The target was the tyrosine-protein phosphatase YwqE from Clostridium algoriphilum.

Target sequence: MGEQINIISGLEVYINPTVPELYESGRIWCLNNKKYMLLELPMNQFPIYTEDVFYELRLQGVTPILAHPERNLEIMKNEALLESLINQGALAQLNSGSLRGRYGDKVQAFAKNLVNKNLIHVLGSDGHNISVRKPKIKESFEIVEKLNAALYNNIIINEKKILQGEDIEVLTIKDYKEKKSFSFFNIFKKK

Starting minibinder sequence: ESELLKEARASFRAFLADPGFSRQEQLYNLYAYRGALVSAFDVKDPAVQELSAEVTAEIERVKQ

This is the structural model for those sequences.
């Protein structure tokens, strides 16, 4: 079975305030019509409605997956933006090319940082040429394995689970938190 | 209202009473709390909806 590894990248929804309404009315849909929706932000912005859009989708049973956060300039400046979305129940898809340096050294270094901290849940493809994609994706998984073996063991099956609408295991963020947090989260911890 | 939901509500009130959080720290924690309610409870439960609406209102107040 030679499944298309880039199916997630072809179904990205560009974020805007009407996304939850568009989903409710059937004008956009989740990956494979299951429960995960791949969302893209503008590369140079973290729109002020992002948290609310993600929340409204979750109220409808949709788990948002943020596409290539490592390529978003605002998230690169303030990683806590991504941490906050993940703490709210979102997932993140890393562009595999970022780990290989396709988008420059700064994006590559940031991508590796996200891998080290368990801030990534699935890898996505970085190309349209199918004959090149499989070997390059394999290289990117090998980089994840060298950086964070526990995450590697976790994420190698996540694309299939996401496409099938299955729950995935979300690893605890490995973070030396720089923001003050209130301890009520112990009540809500999930495996 | 379940015991877990009562604890969640009490925790929210304790957070609101704590003067040690900056505006940005308040938003960070309020967003996380709102997300945790969705993960931990049935969002169709009217009591959960009420608490979630209170948290959303607080988020909006802090954003101003």
């Amino acid at each position: 079975m030679g499944e298309q590894i880039n199916i997630i990248s072809g179904l990205e929804v560009y974020i805007n305030p009407t996304v939850p309404e568009l989903y409710e009315s059937g004008r956009i849909w989740c990956l494979n019509n299951k429960k995960y929706m791949l969302l893209e932000l503008p590369m140079n912005q973290f729109p002020i409605y992002t948290e609310d859009v993600f929340y409204e989708l979750r109220l409808q049973g949709v788990t948002p997956i943020l596409a290539h956060p490592e390529r978003n300039l605002e998230i690169m400046k303030n990683e806590a933006l991504l941490e906050s979305l993940i703490n709210q129940g979102a997932l993140a898809q890393l562009n595999s090319g970022s780990l290989r340096g396709r988008y420059g050294d700064k994006v590559q270094a940031f991508a590796k940082n996200l891998v080290n901290k368990n801030l990534i849940h699935v890898l996505g493809s970085d190309g349209h040429n199918i004959s090149v994609r499989k070997p390059k994706i394999k290289e990117s998984f090998e980089i994840v394995e060298k950086l964070n073996a526990a995450l590697y063991n976790n994420i190698i099956i996540n694309e299939k689970k996401i496409l099938q609408g299955e729950d995935i295991e979300v690893l605890t963020i490995k973070d030396y938190k720089e923001k003050k947090s209130f301890s009520f989260f112990n009540i809500f911890k999930k495996k | 209202e379940s015991e877990l939901l009562k604890e969640a509500r009490a925790s929210f009130r304790a957070f609101l009473a704590d003067p040690g959080f900056s505006r940005q720290e308040q938003l960070y924690n309020l967003y996380a709390y709102r997300g945790a309610l969705v993960s931990a409870f049935d969002v169709k439960d009217p009591a959960v909806q009420e608490l979630s609406a209170e948290v959303t209102a607080e988020i909006e107040r802090v954003k101003q």

All structures and outcomes here were computed predictions, not measurements.

## Variant 1: E7K/S39R

Under E7K/S39R, the binder's predicted affinity moved sharply downward, and the starting design stayed as the template. Binder S39, in helix 2, had hydrogen-bonded to target R58. The new arginine reached the backbone of target N87 but put a positive charge beside R58, which also lost its hydrogen bond to the binder's G35 backbone. In helix 1, K7 leaned more firmly on target I187. Charge repulsion was a plausible cause, though neither edit was tried alone.

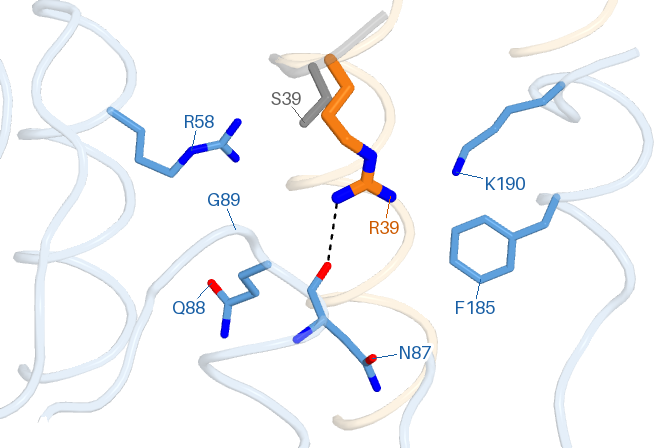
S39R near target R58 and N87, with the old side chain gray, the new one orange and target residues blue. Throughout, dashed lines are the polar contacts of just the one model drawn; the text follows the consensus of the predictions, so the two can differ.

## Variant 2: F21E/V38Q

The F21E/V38Q variant was predicted to bind far less strongly than the template and was dropped. Binder F21, in a loop, had rested against target K180, S181 and F182, and V38, in helix 2, against target Y55 and R58. Both edits replaced a hydrophobic contact residue with a polar one. The variant could not be placed reliably on the target, so their separate effects were unknown.

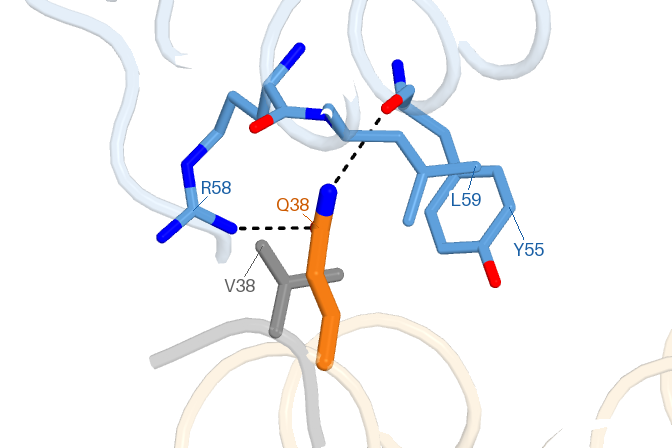
V38Q beside target Y55, R58 and L59.

## Variant 3: F15L/Y28W

Relative to the template, F15L/Y28W made the predicted interaction stronger, and this variant became the template. In helix 1, L15 gave up the contacts F15 had made with target F182 and F184. In helix 2, W28 kept target S84 and gained A80, but lost K179 and the hydrogen bond to N87. Binder E25 and N29 also let go of target K180. These mostly lost contacts did not explain the gain.

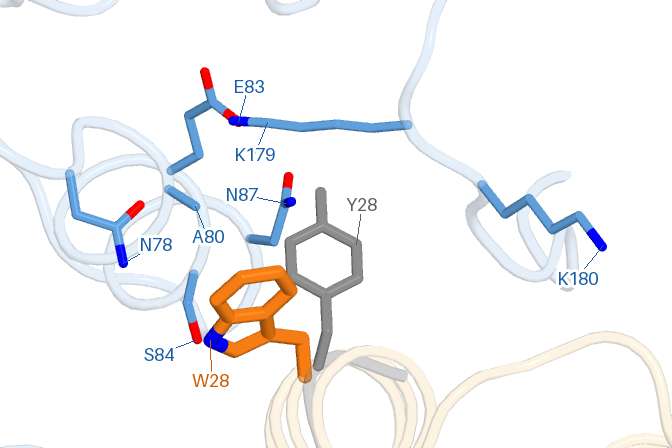
Y28W among target A80, S84, N87 and K179.

## Variant 4: V38L/K63N

Introduced into the binder, V38L/K63N compromised the computed affinity and was not kept. The longer L38 held target Y55 and R58 and also reached L59, while N63, in helix 3, lost the lysine's salt bridge to target D52. Binder W28 shifted from target A80 and S84 to E83 and N87, and binder Y31 left target E51. The missing charge pair may have mattered, but so may a shift forced by the larger leucine.

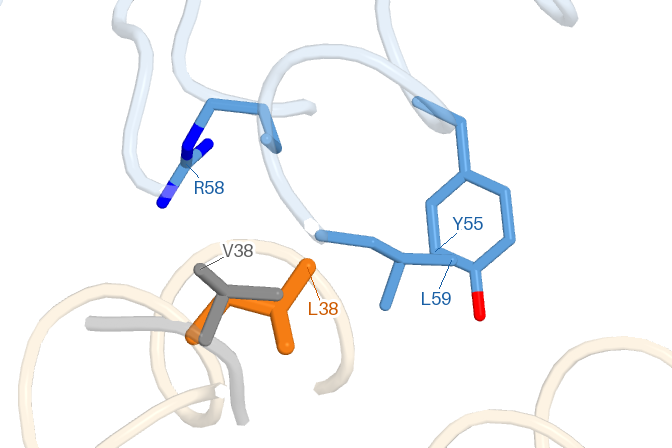
V38L against target Y55, R58 and L59.

## Variant 5: Y31R

With Y31R installed, the design was predicted to be a far inferior binder, and the template stood. Binder Y31, in helix 2, had lain against target E51. Arginine touched both E51 and Q88 but formed no salt bridge with the glutamate. Elsewhere, binder W28 lost target A80, and binder A36 met target F185. The site seemed to prefer a flat aromatic ring to a flexible cation, despite the nearby negative charge.

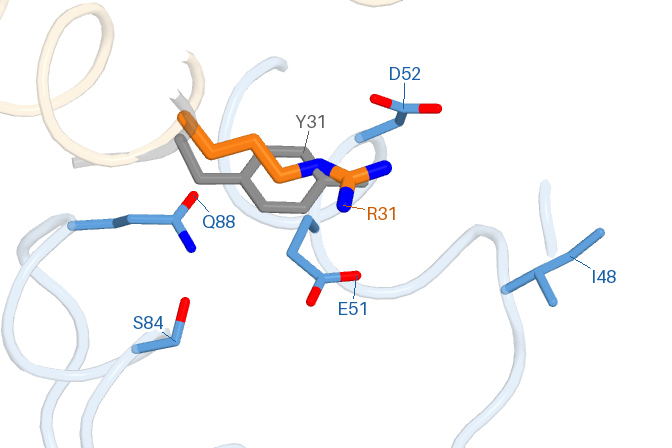
Y31R near target E51, D52 and Q88.

## Variant 6: W28Y

When W28Y restored the binder's original tyrosine, predicted affinity rose, and the edit was carried forward. Both rings lay against target A80 and S84, so those contacts did not explain the difference. The smaller ring with its hydroxyl may have suited this partly polar patch better. The new template differed from the start only by F15L, which pointed to leucine as the useful edit in variant 3.

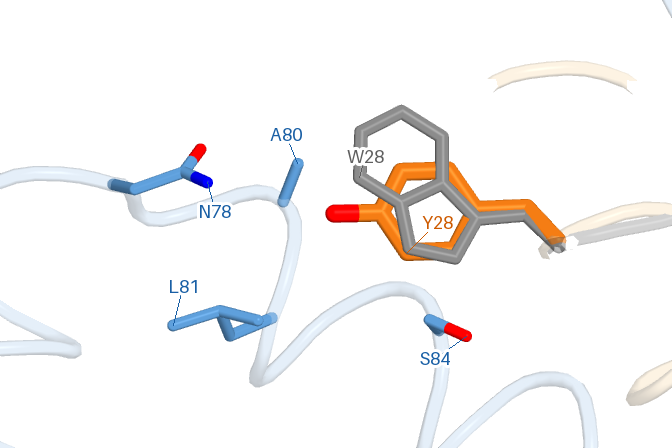
W28Y beside target N78, A80 and S84.

## Variant 7: L4A/A32E

Under L4A/A32E, the modelled affinity moved upward, and both edits joined the template. Binder A32, in helix 2, had touched target F185. The glutamate instead hydrogen-bonded to target S84 and lay against N87, polar neighbors suited to a carboxylate. In helix 1, A4 lost the leucine's contact with target K191. The new hydrogen bond was an attractive explanation, but the pairing left the credit unassigned.

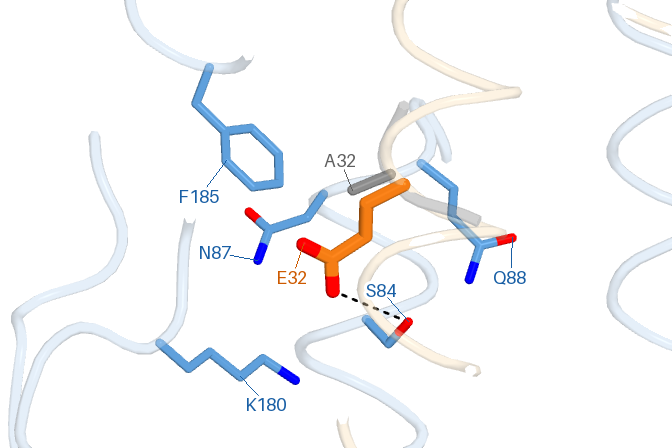
A32E among target S84, N87, Q88 and F185.

## Variant 8: L15F

The L15F variant was expected to bind about as strongly as the template, which kept its leucine. Binder L15 by now touched target F182. Phenylalanine reached F184 as well, and binder N29 regained its hydrogen bond to the target's K180 backbone. The extra contacts brought no clear benefit, so leucine's earlier advantage apparently depended on the rest of the sequence.

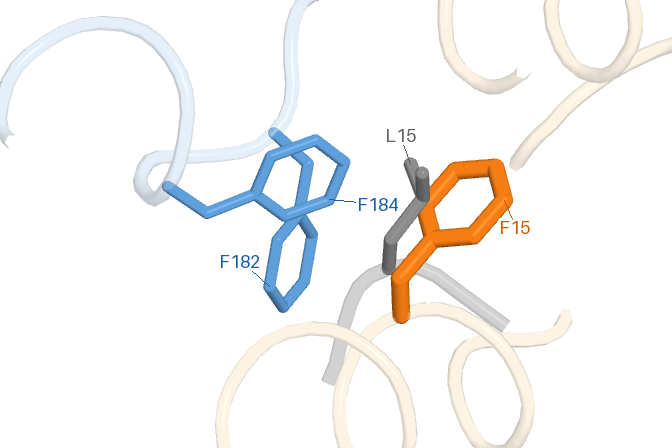
L15F next to target F182 and F184.

## Variant 9: Y31W

Relative to the template, Y31W made the predicted interaction neither clearly stronger nor weaker, and tyrosine stayed. The binder's tryptophan covered target E51 and Q88, just as tyrosine did in this template. Set beside Y31R, this suggested that an aromatic face mattered more here than the hydroxyl or the exact ring size.

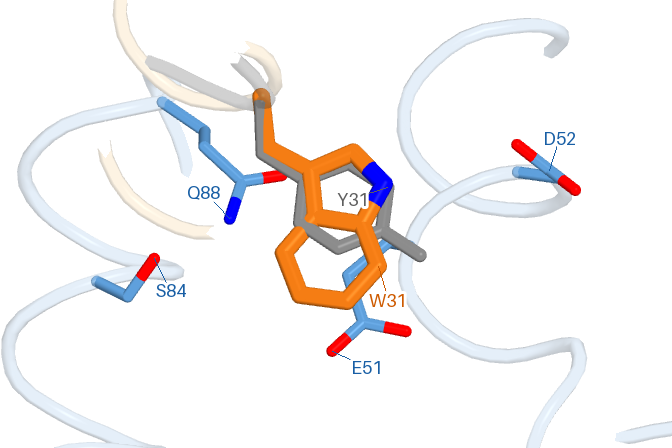
Y31W against target E51 and Q88.

## Variant 10: E32Y

Introduced into the binder, E32Y severely compromised the expected affinity and was discarded. It removed the carboxylate that had hydrogen-bonded to target S84 and sat against N87. No dependable binding arrangement emerged, so new contacts could not be read. Since alanine had been tolerated here, the ring's bulk may have mattered beyond the lost bond.

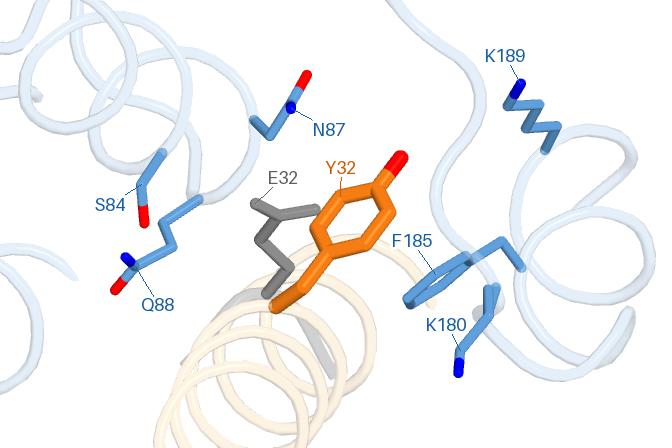
E32Y near target S84, N87 and F185.

## Variant 11: D18W

With D18W installed, the design was modelled as an inferior binder, leaving the template unchanged. Binder D18, in the loop after helix 1, had only grazed target F182. Tryptophan might have stacked on that ring but found no lasting partner, although binder E7 gained a contact with target I187. A large hydrophobic group left exposed on the loop may have been the cost.

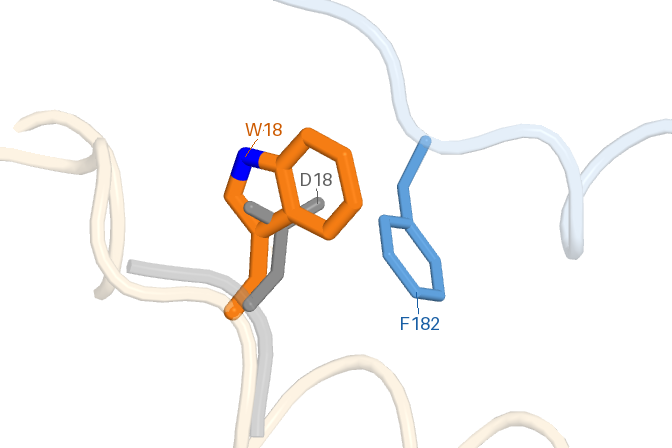
D18W near target F182.

## Variant 12: E32M

When E32M went into the binder, computed affinity fell steeply, and glutamate was retained. Methionine had similar reach but could not replace the carboxylate's hydrogen bond to target S84. As with tyrosine, the complex was too uncertain to interpret. Both results suggested that a large, mostly nonpolar side chain was a poor match for target S84 and N87.

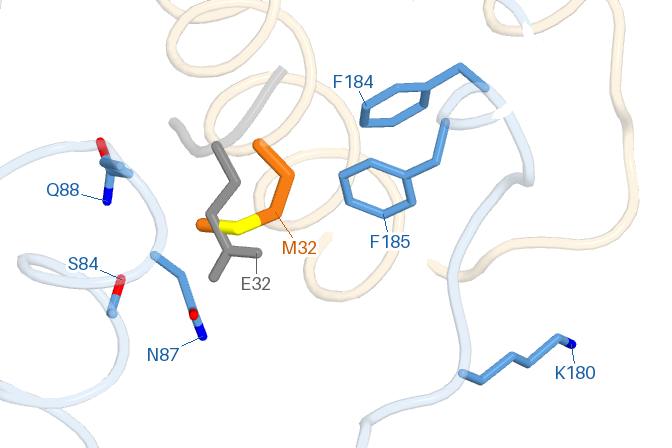
E32M among target S84, N87, Q88 and F185.

## Variant 13: D18T/V43P

Under D18T/V43P, the predicted affinity hardly moved, and neither edit was adopted. Binder T18 settled against target F182 more closely than aspartate had. In the loop after helix 2, P43 only brushed target L59, where valine had made firm contact. Either the gain offset the loss or neither loop contact counted for much.

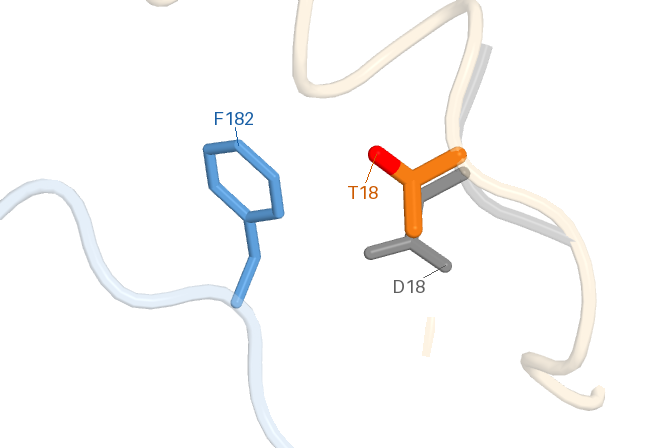
D18T beside target F182.

## Variant 14: A14F/A36Y

The A14F/A36Y variant was predicted to bind less strongly and was set aside. In helix 1, binder A14 had skimmed target F182, whereas F14 met I187. In helix 2, Y36 kept the alanine's contact with target F188 and added F184, while binder S11 also reached F188. Added hydrophobic contact therefore did not help, perhaps because one or both rings crowded an already close fit.

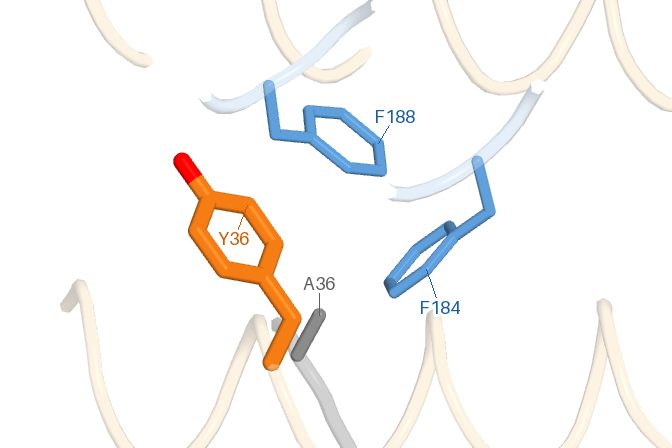
A36Y against target F184 and F188.

## Variant 15: A36I

Relative to the template, A36I made the modelled interaction much weaker, so alanine stayed. Isoleucine touched target F185 instead of F188. Binder Y28 lost its hydrogen bond to target N78 and its contact with A80, binder Y31 lost target Q88, and binder S52 picked up target Y55. Such widespread changes suggested that the branched side chain displaced helix 2, consistent with limited room at position 36.

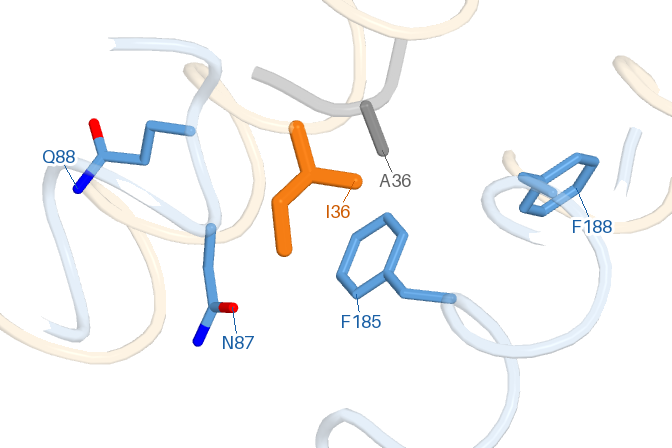
A36I near target F185 and F188.

## Variant 16: E32Q/S39A

Introduced into the binder, E32Q/S39A lowered the predicted affinity and was not kept. Binder Q32 hydrogen-bonded to target S84 and Q88 and touched F185, but A39 could not keep the serine's hydrogen bond to target R58. Binder Y28 lost target N78, A80 and S84, while binder Y31 and S52 gained hydrogen bonds to target D52 and Y55, respectively. The loss of the charge at 32 or the hydroxyl at 39 could each have been responsible.

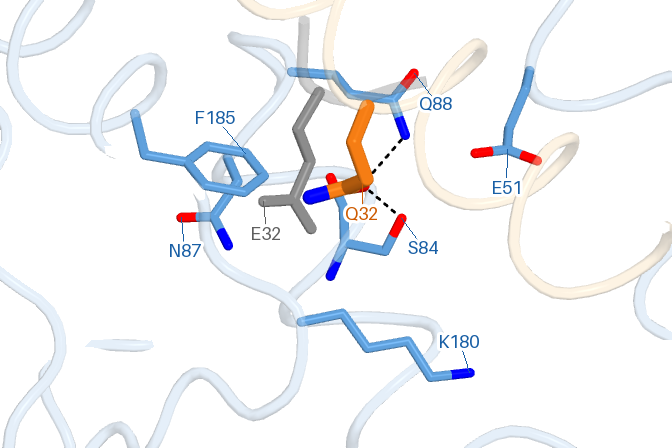
E32Q among target S84, N87, Q88 and F185.

## What the predictions favored

The best design was variant 7, carrying L4A/F15L/A32E. It was predicted to bind far better than the start, with a confidently modelled interface.

Final sequence: ESEALKEARASFRALLADPGFSRQEQLYNLYEYRGALVSAFDVKDPAVQELSAEVTAEIERVKQ

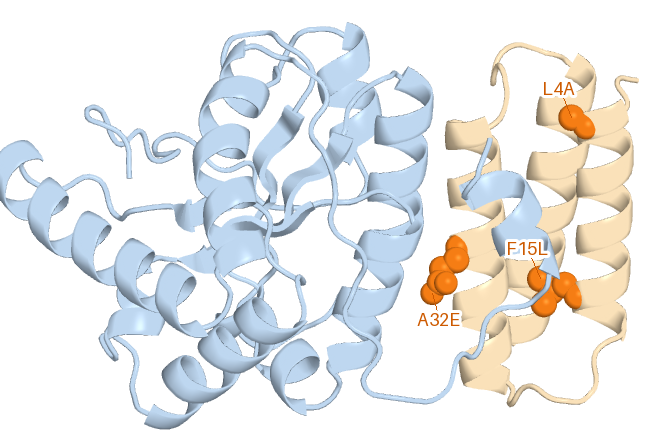
The whole final complex, with the target pale blue, the binder pale orange and side chains differing from the start as orange spheres.

Helix 2 of the binder carried most of the interface. The predictions favored tyrosine over tryptophan at 28, by target N78, A80 and S84, and either aromatic at 31, over target E51 and Q88. They favored glutamate at 32, bonded to target S84, and a small alanine at 36, against target F188. Leucine and phenylalanine both served at binder position 15, beside target F182.

Other features were never varied alone. Binder A8, Y33, L37, A40 and F41 gave target F188 a hydrophobic surround, and binder F21 lay against target K180. Binder V38 met target Y55 and R58, the G35 backbone and S39 hydrogen-bonded to R58, and binder R34 and K63 formed salt bridges with target D52.

The predictions disfavored arginine at binder position 31, tyrosine or methionine at 32, extra bulk at 36 and tryptophan at 18. On the weaker evidence of paired edits, they also argued against a positive charge beside target R58, polar replacements at binder positions 21 and 38, and giving up the S39 hydrogen bond or the K63 salt bridge.